Q: A tryptophan, with its broad indole ring, sits in a loop of the target, a bacterial cupin type-2 domain-containing protein. How does an 80-residue minibinder meet this surface?

The target: MDARPRVSPRPRLETHQSPHHADTPVTTPPPPGRASREPDAIAPDGSEIRLLATQAHGATRASLCEVRLGPGAVSRPVSHRSVEEIWYVVGGRGQVWRCPPGARAEPIEVGPGDAVVIPTGWRFQFRAAPDGALRVLCYTCPPWPGADEAEAAESGGLGEPTV

The starting binder: MSAEEIREIRKKEAKEAIEFYEKNRKKFEKLFKEGKLAAILDLENGIIYLVPAEEAEEWMKKGYLVMNPKKILEYLRLFL

Modelled complex:
């Protein structure tokens, strides 16, 4: 069984040209992103991702997704090499731990209406309260660059990951 | 190259990817159902790699998303 075909067109496979066209105008309106019942993907930190505004939706300078952790779940601790994130809690409650390089930090409690910045280079981890999913809008600037952006952290501030 | 030309190239590439996936759809859906295949999303480039399921963790460690297979065609159609 040849289970490894690429889904996308072959001519782009090995090009690492900067595909970001932040100043390029859109000639037709892209369709809106809509959160679906099922996640679109799983991120390196183990959270569910629902894509809302990405380059595929016509976003050029930032991206937006909804991040979700199931009840009681603890994310894998990671850091990001280049992006800054702003999280806005739209549902559920939980904790966020954010830690500058070489420092110590205490987790903070979060709930609906709270906003949290995840600065570039900081380690972070988050968890959902046991009674419900934690749902966060995640604004990422610049748009998520993909490969090599997320680096696993040896430890976080919220205990062992469950995802 | 103009923004319009780049967009047309990406649209053409998405059409090719959709055709490729649909031509093999029953095979891929069976492999996904059997837990033998994973879809890996390179969000920056809009590329989906179909890989053996046991490789998914390695791809995730490299920063890629593990895509819900039910969303593959929906995602590719965003480029149309």

A: All the structures and outcomes here are computed, not measured. The binder's Leu43 rests against that tryptophan, the target's Trp144. Binder Val66 pairs backbones with target Ile42, and the binder's third helix lies over target Leu51, Ala56 and His57. This design begins as the current lead.

Q: How does predicted affinity change with arginine in place of the binder's Glu13 and glycine in place of Ala17?

A: It rises, so both substitutions carry forward. In the first helix, Glu13 has no lasting contact, whereas arginine's long chain reaches target Leu13. Glycine gives up alanine's contact with target Ser8 and only grazes Val7. Binder Glu55 also loses its salt bridge to target Arg4, so the contacts don't readily explain the gain.

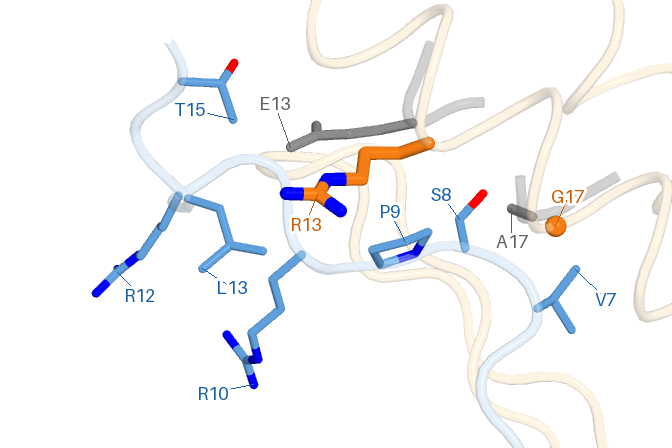
Arg13 and Gly17 near the target's Val7, Ser8 and Leu13, with old side chains gray, new ones orange and target residues blue. The close-ups each come from a single predicted structure, whose polar contacts are dashed; the discussion ignores those that don't recur across predictions.

Q: With arginine in place of Ala14 and serine in place of Leu65, is binding predicted to be tighter than the current lead's?

A: No, it is predicted to be weaker. Neither residue at position 14 engages the target. Leu65, on the third strand, lies against target Ala41 and Ala43, which small, polar serine merely brushes. Lost hydrophobic contact is a plausible cause, though the pair cannot be separated.

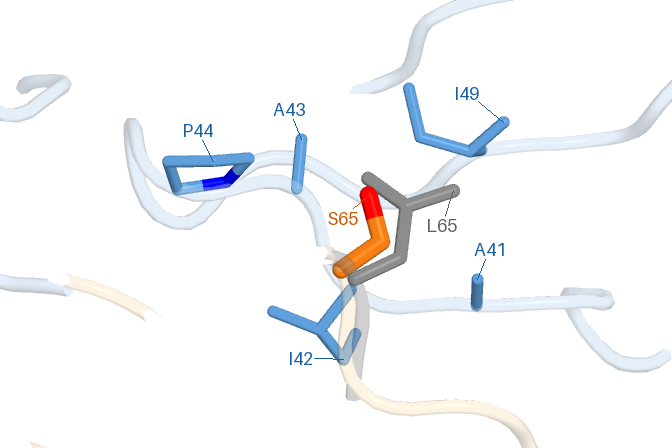
Serine in place of Leu65, beside the target's Ala41, Ile42 and Ala43.

Q: Rank isoleucine in place of Glu44, with glutamate in place of Lys61, against the current lead.

A: The current lead is predicted to bind more strongly. The backbone of loop residue Glu44 hydrogen-bonds to target Gln55. Isoleucine lacks that bond and leans on target Trp144 and Pro145 as the binder shifts, so its branched side chain may suit the loop poorly. Position 61 hardly reaches target Ala150 either way.

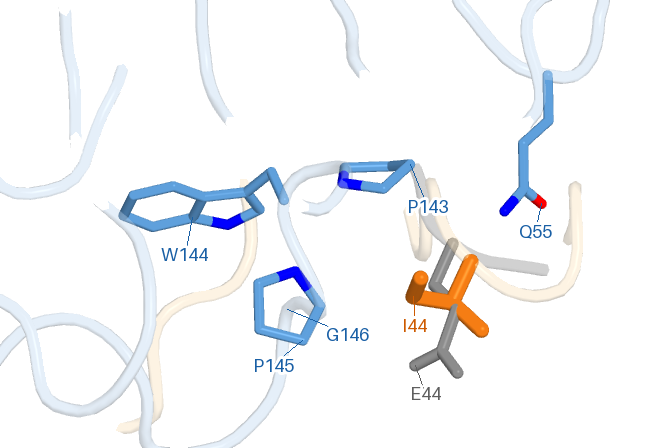
Isoleucine in place of Glu44, near the target's Gln55, Trp144 and Pro145.

Q: Might leucine in place of Tyr64 and threonine in place of Leu78 be expected to bind more poorly?

A: Yes, far poorer binding is expected. Leucine keeps the loop's contact with target Ala147 and adds Gly146. In the third helix, threonine still meets target Ala56 and His57, but nearby binder Tyr75 loses Ala56. Threonine is shorter than leucine and less comfortable in a helix, which may unsettle this patch.

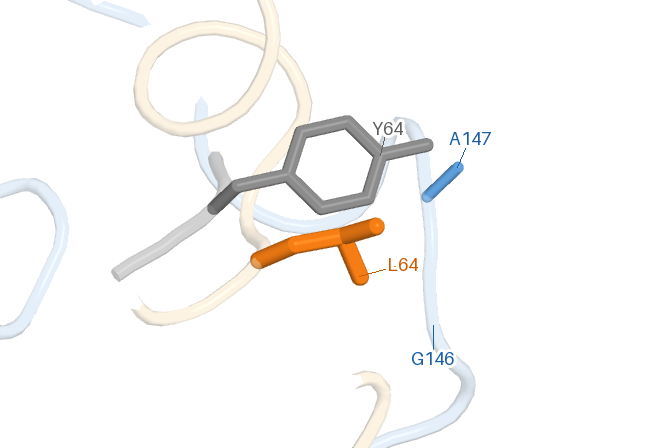
Leucine in place of Tyr64, by the target's Gly146 and Ala147.

Q: My colleague expects weaker binding with arginine in place of Tyr64 and glutamate in place of Leu76. Is that so?

A: The prediction agrees. Arginine, like leucine, touches target Gly146 and Ala147, but offers no aromatic ring. Glutamate drops Leu76's faint contact with target Val7 and puts a charge at a hydrophobic position. Either could be responsible.

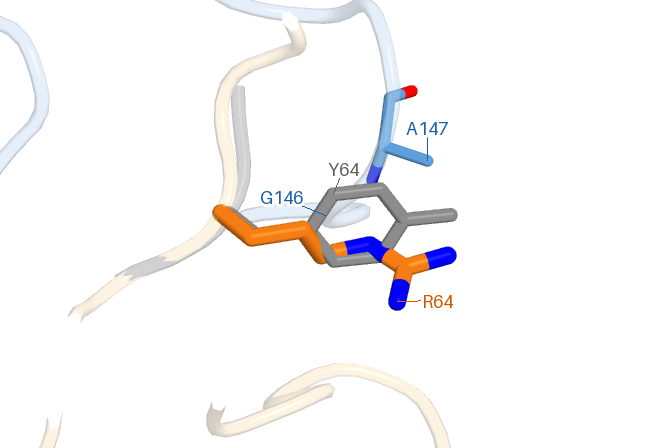
Arginine in place of Tyr64, next to the target's Gly146 and Ala147.

Q: What happens to predicted affinity with arginine in place of Ala14 and leucine in place of Phe79?

A: It falls. Arg14 skims target Pro9 and Asp23, and leucine keeps Phe79's contact with target Ala56. Binder Arg10 loses its hydrogen bond to target Gln55, and binder Leu43 parts from target Thr54. Both losses also occur in the earlier Arg14 design, so the missing ring need not be to blame.

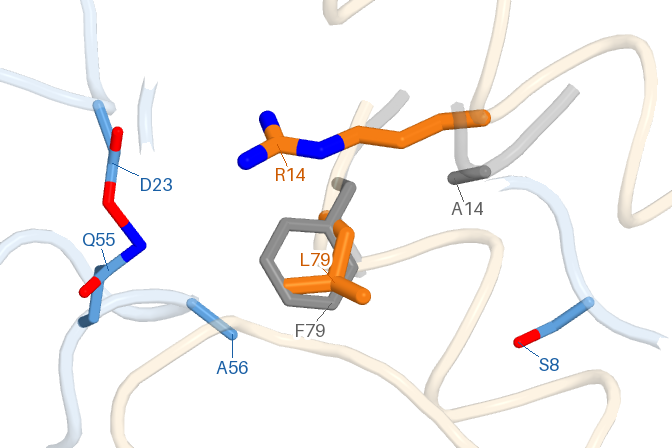
Leu79 and Arg14, with the target's Ser8, Asp23, Gln55 and Ala56.

Q: Does the prediction show tighter binding with glutamine in place of Ile9 and phenylalanine in place of Tyr64?

A: No, it is essentially unchanged, and the current lead stays. Glutamine gains only a glancing contact with target Leu13. Phenylalanine rests on target Ala147 as tyrosine does, suggesting that the hydroxyl is dispensable. Both earlier designs lacking this ring do worse, although each carries a second substitution.

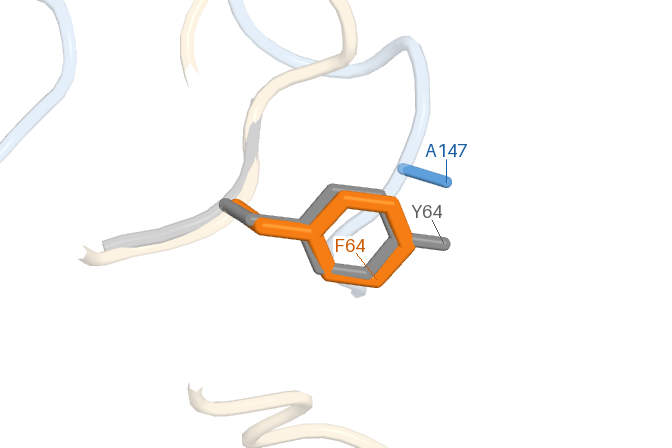
Phenylalanine in place of Tyr64, against the target's Ala147.

Q: Which ranks higher, the current lead or a design with methionine in place of Ile48 and lysine in place of Glu57?

A: The current lead has the stronger predicted binding. Glu57, in the second helix, forms a salt bridge with target Arg76. Lysine carries the same charge as that arginine and makes no contact, a likely cost. On the second strand, Ile48 grazes target Val7 and Ser8, and methionine only Ser8.

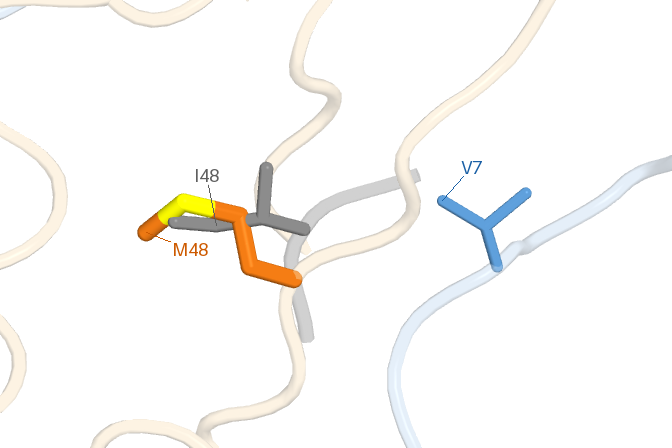
Methionine in place of Ile48, near the target's Val7.

Q: Should poorer binding be expected with alanine in place of Pro52 and asparagine in place of Gly63?

A: Yes, predicted binding is much poorer. Alanine loses proline's light touch on target Arg4. Gly63 makes a backbone hydrogen bond to target Trp144, which asparagine trades for contacts with target Pro44, Trp144, Ala147, Asp148 and Ala150. The binder moves, and its Glu57 salt bridge breaks. Those added contacts may reflect crowding where only glycine fits.

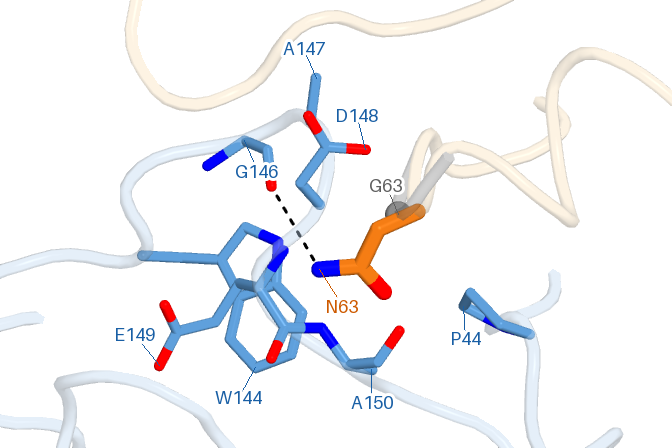
Asparagine in place of Gly63, among the target's Pro44, Trp144, Ala147 and Asp148.

Q: Is my colleague right to expect weaker binding with valine in place of Ile47 and glutamate in place of Val51?

A: No, predicted binding is comparable, and neither substitution is kept. Both lie on the second strand. The shorter valine loses isoleucine's contact with target Pro11, while glutamate turns a slight contact with target Arg4 into a salt bridge. These may cancel, or both may matter little.

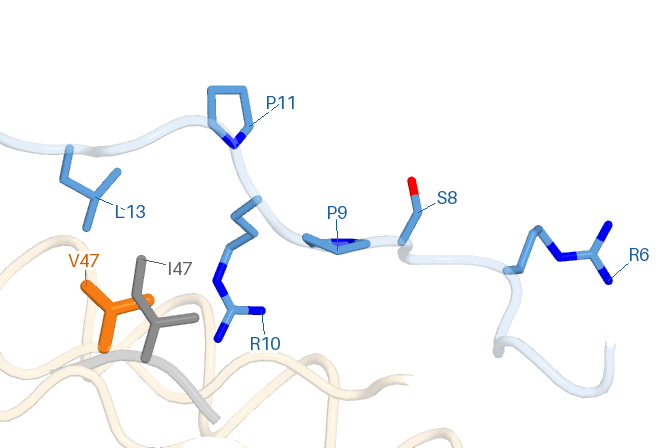
Valine in place of Ile47, near the target's Pro9, Arg10 and Pro11.

Q: Describe the change in predicted affinity with threonine in place of Ile9 and valine in place of Leu78.

A: It drops sharply. Position 9 stays clear of the target. Valine still meets target Ala56 and His57, but the binder shifts and its Gly63 loses the bond to target Trp144. Valine shares threonine's short, beta-branched shape, so the two large losses involving position 78 hint that leucine's shape matters, beyond being hydrophobic.

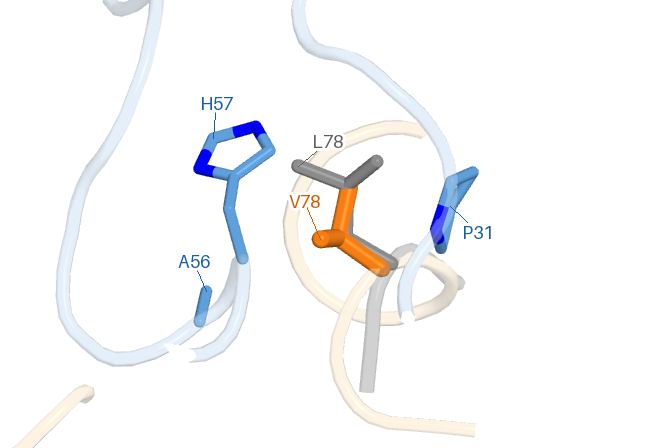
Valine in place of Leu78, by the target's Pro31, Ala56 and His57.

Q: Would leucine in place of Ile9 and histidine in place of Phe20 tighten predicted binding?

A: No, it stays about the same, as does the current lead. Position 9 again makes no contact. In the first helix, the more polar histidine gives up Phe20's contacts with target Pro5 and Arg6, which apparently contribute little.

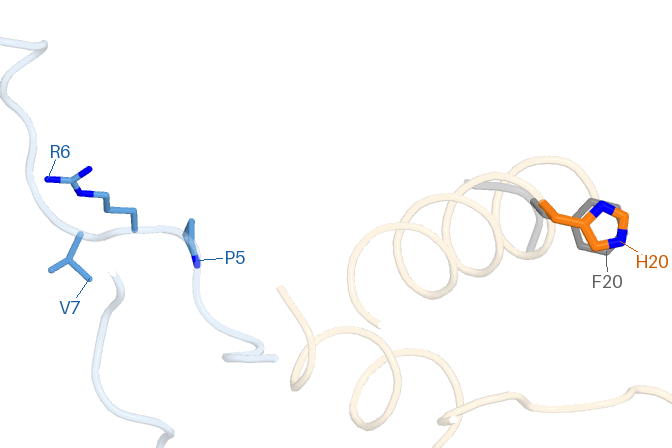
Histidine in place of Phe20, near the target's Pro5, Arg6 and Val7.

Q: How does lysine in place of Arg13, with methionine in place of Leu50, rank against the current lead?

A: They look equivalent in the prediction, so neither substitution carries forward. Lysine keeps arginine's charge but loses target Leu13, and methionine loses leucine's contact with target Val7. Again, contacts near the start of the target chain seem expendable.

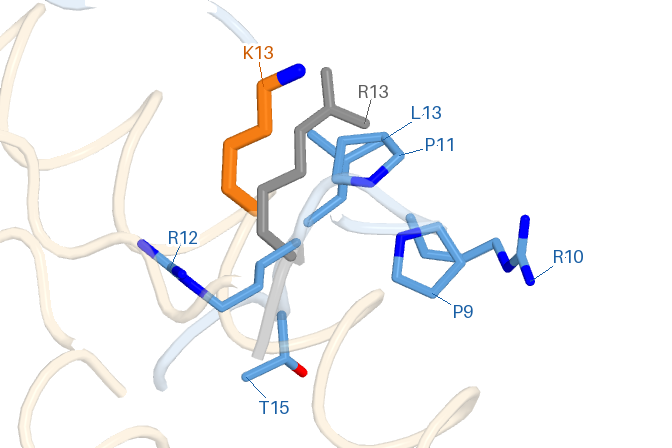
Lysine in place of Arg13, near the target's Pro11, Arg12 and Leu13.

Q: Might arginine in place of Glu4 and isoleucine in place of Leu65 bind more poorly?

A: Yes, far poorer binding is expected, and the complex is too uncertain for new contacts to be read. In the current lead, Glu4 only skims target Thr27, while Leu65 sits against target Ala41 and Ala43. Isoleucine branches closer to the backbone and may fit badly there, though the charge reversal at position 4 could contribute.

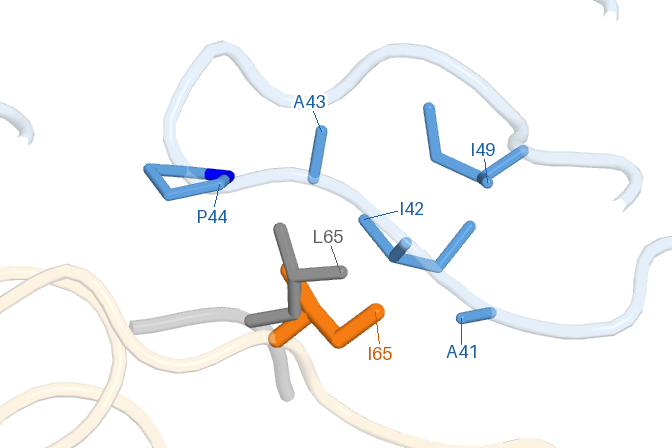
Isoleucine in place of Leu65, with the target's Ala41, Ala43 and Ile49.

Q: My colleague thinks tyrosine in place of Met1 and methionine in place of Leu41 weaken binding. What is your view?

A: Predicted binding is comparable, and the current lead stands. Position 1 stays off the target. On the first strand, Met41 meets target Leu51 more fully than leucine does, but binder Leu43 loses that same partner, so one hydrophobic contact may simply replace another.

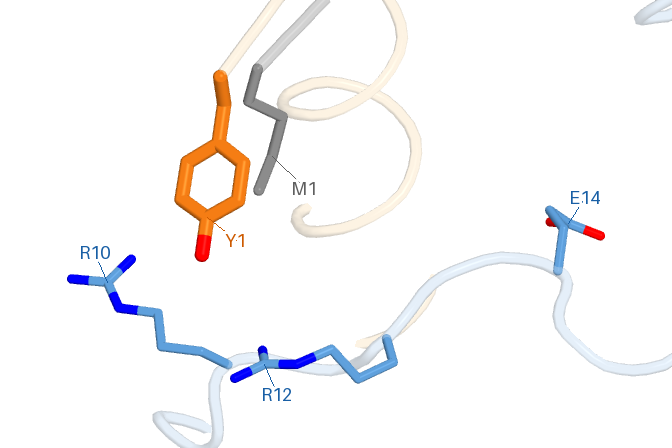
Tyrosine in place of Met1, with the target's Arg10, Arg12 and Glu14.

Q: How does predicted affinity respond to methionine in place of Leu43 and glycine in place of Glu44?

A: It rises, and this becomes the current lead. Methionine rests on target Trp144, where the outgoing leucine lies against Leu51 and Thr54. Glycine gives up the bond to target Gln55 and only brushes the Trp144 loop. As the binder resettles, its Gly63 loses the Trp144 bond, and its Leu65 exchanges target Ala43 for Ile42 and Ile49. A more flexible loop may allow a better fit, consistent with the weaker Ile44 design, but neither substitution is isolated.

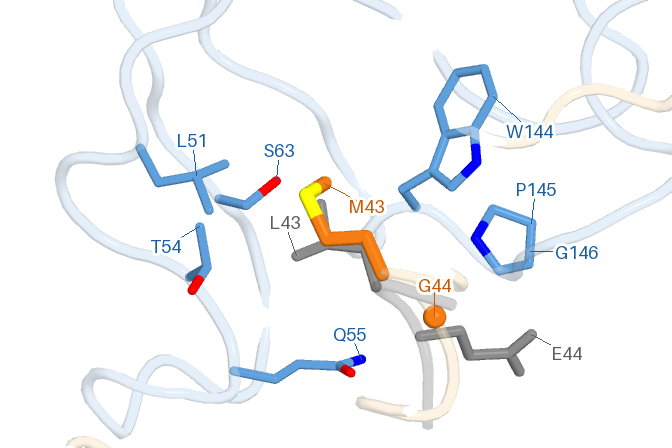
Met43 and Gly44, near the target's Leu51, Thr54, Gln55 and Trp144.

Q: Is tighter binding predicted with lysine in place of Val66 and tyrosine in place of Leu76?

A: Yes, and both join the current lead. Lysine keeps valine's backbone pairing with target Ile42, which needs no particular side chain. Tyrosine loses leucine's contact with target Val7. Binder Met43 gains target Leu51, but binder Glu74 comes near the like-charged target Asp40. The contacts leave the gain largely unexplained.

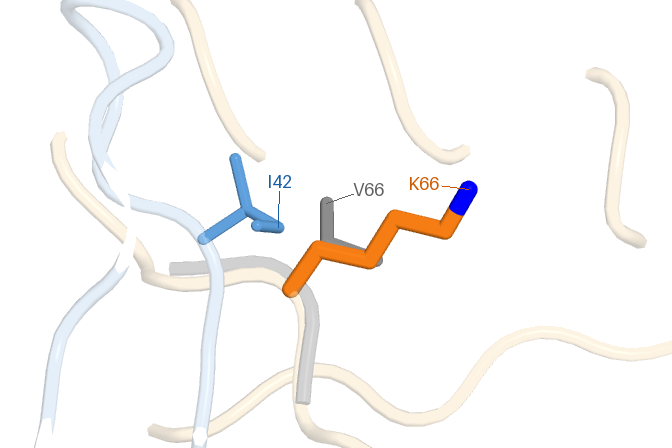
Lysine in place of Val66 beside the target's Ile42, with the old binder laid onto the new pose.

Q: Rank tyrosine in place of Arg7, with phenylalanine in place of Leu78, against the current lead.

A: The current lead is predicted to bind far more strongly. Tyrosine reaches target Thr27 and Pro30, where arginine has no lasting contact. Phenylalanine keeps target Ala56 and His57 but loses Pro31. Binder Tyr75 slips off target Ala56, and binder Leu65 off target Ile42 and Ile49. The ring may be too bulky, since position 78 seems to accept neither smaller nor larger replacements.

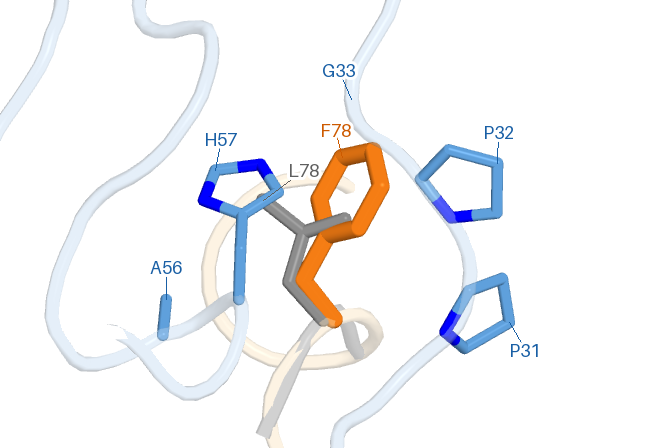
Phenylalanine in place of Leu78 near the target's Pro31, Ala56 and His57, with the old binder laid onto the new pose.

Q: Which design is best overall?

A: The one carrying Arg13, Gly17, Met43, Gly44, Lys66 and Tyr76. It is predicted to bind far better than the start, with a confidently modelled interface.

Its sequence: MSAEEIREIRKKRAKEGIEFYEKNRKKFEKLFKEGKLAAILDMGNGIIYLVPAEEAEEWMKKGYLKMNPKKILEYYRLFL

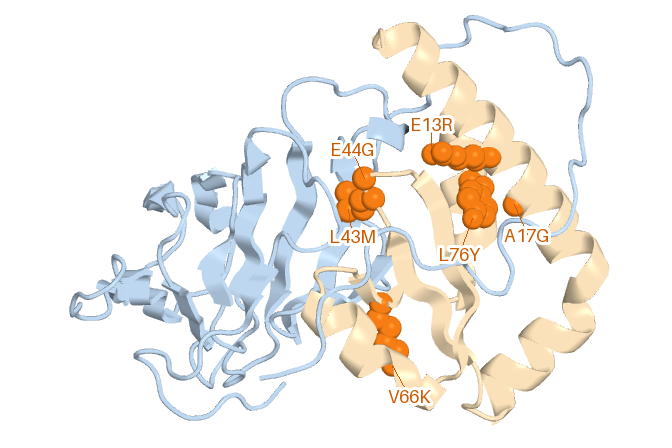
The final complex, with the target pale blue, the binder pale orange and side chains that differ from the start as orange spheres.

Q: What does this target want from a binder?

A: The predictions favor well-fitted hydrophobic side chains: binder Leu78 against target Pro31, Ala56 and His57, supported by binder Tyr75 and Phe79, and binder Leu65 against target Ala41, Ile42 and Ile49. Around target Trp144, they favor binder Met43 with Gly44, an aromatic ring at position 64, and Gly63, whose backbone bond is present again in the final model.

Polar contacts complete the interface. Binder residues 62, 66 and 68 pair backbones with target Asp148, Ile42 and Asp40. Binder Glu57, Lys70 and Lys71 form salt bridges with target Arg76, Glu38 and Asp40, respectively.

Since substitutions come in pairs, the warnings are inferences. The predictions disfavor replacing the binder's Leu78 or Leu65, even with similar residues, adding a side chain at 63, reversing the charge at 57, and placing isoleucine at 44 or arginine at 14. Contacts with the start of the target chain appear largely optional.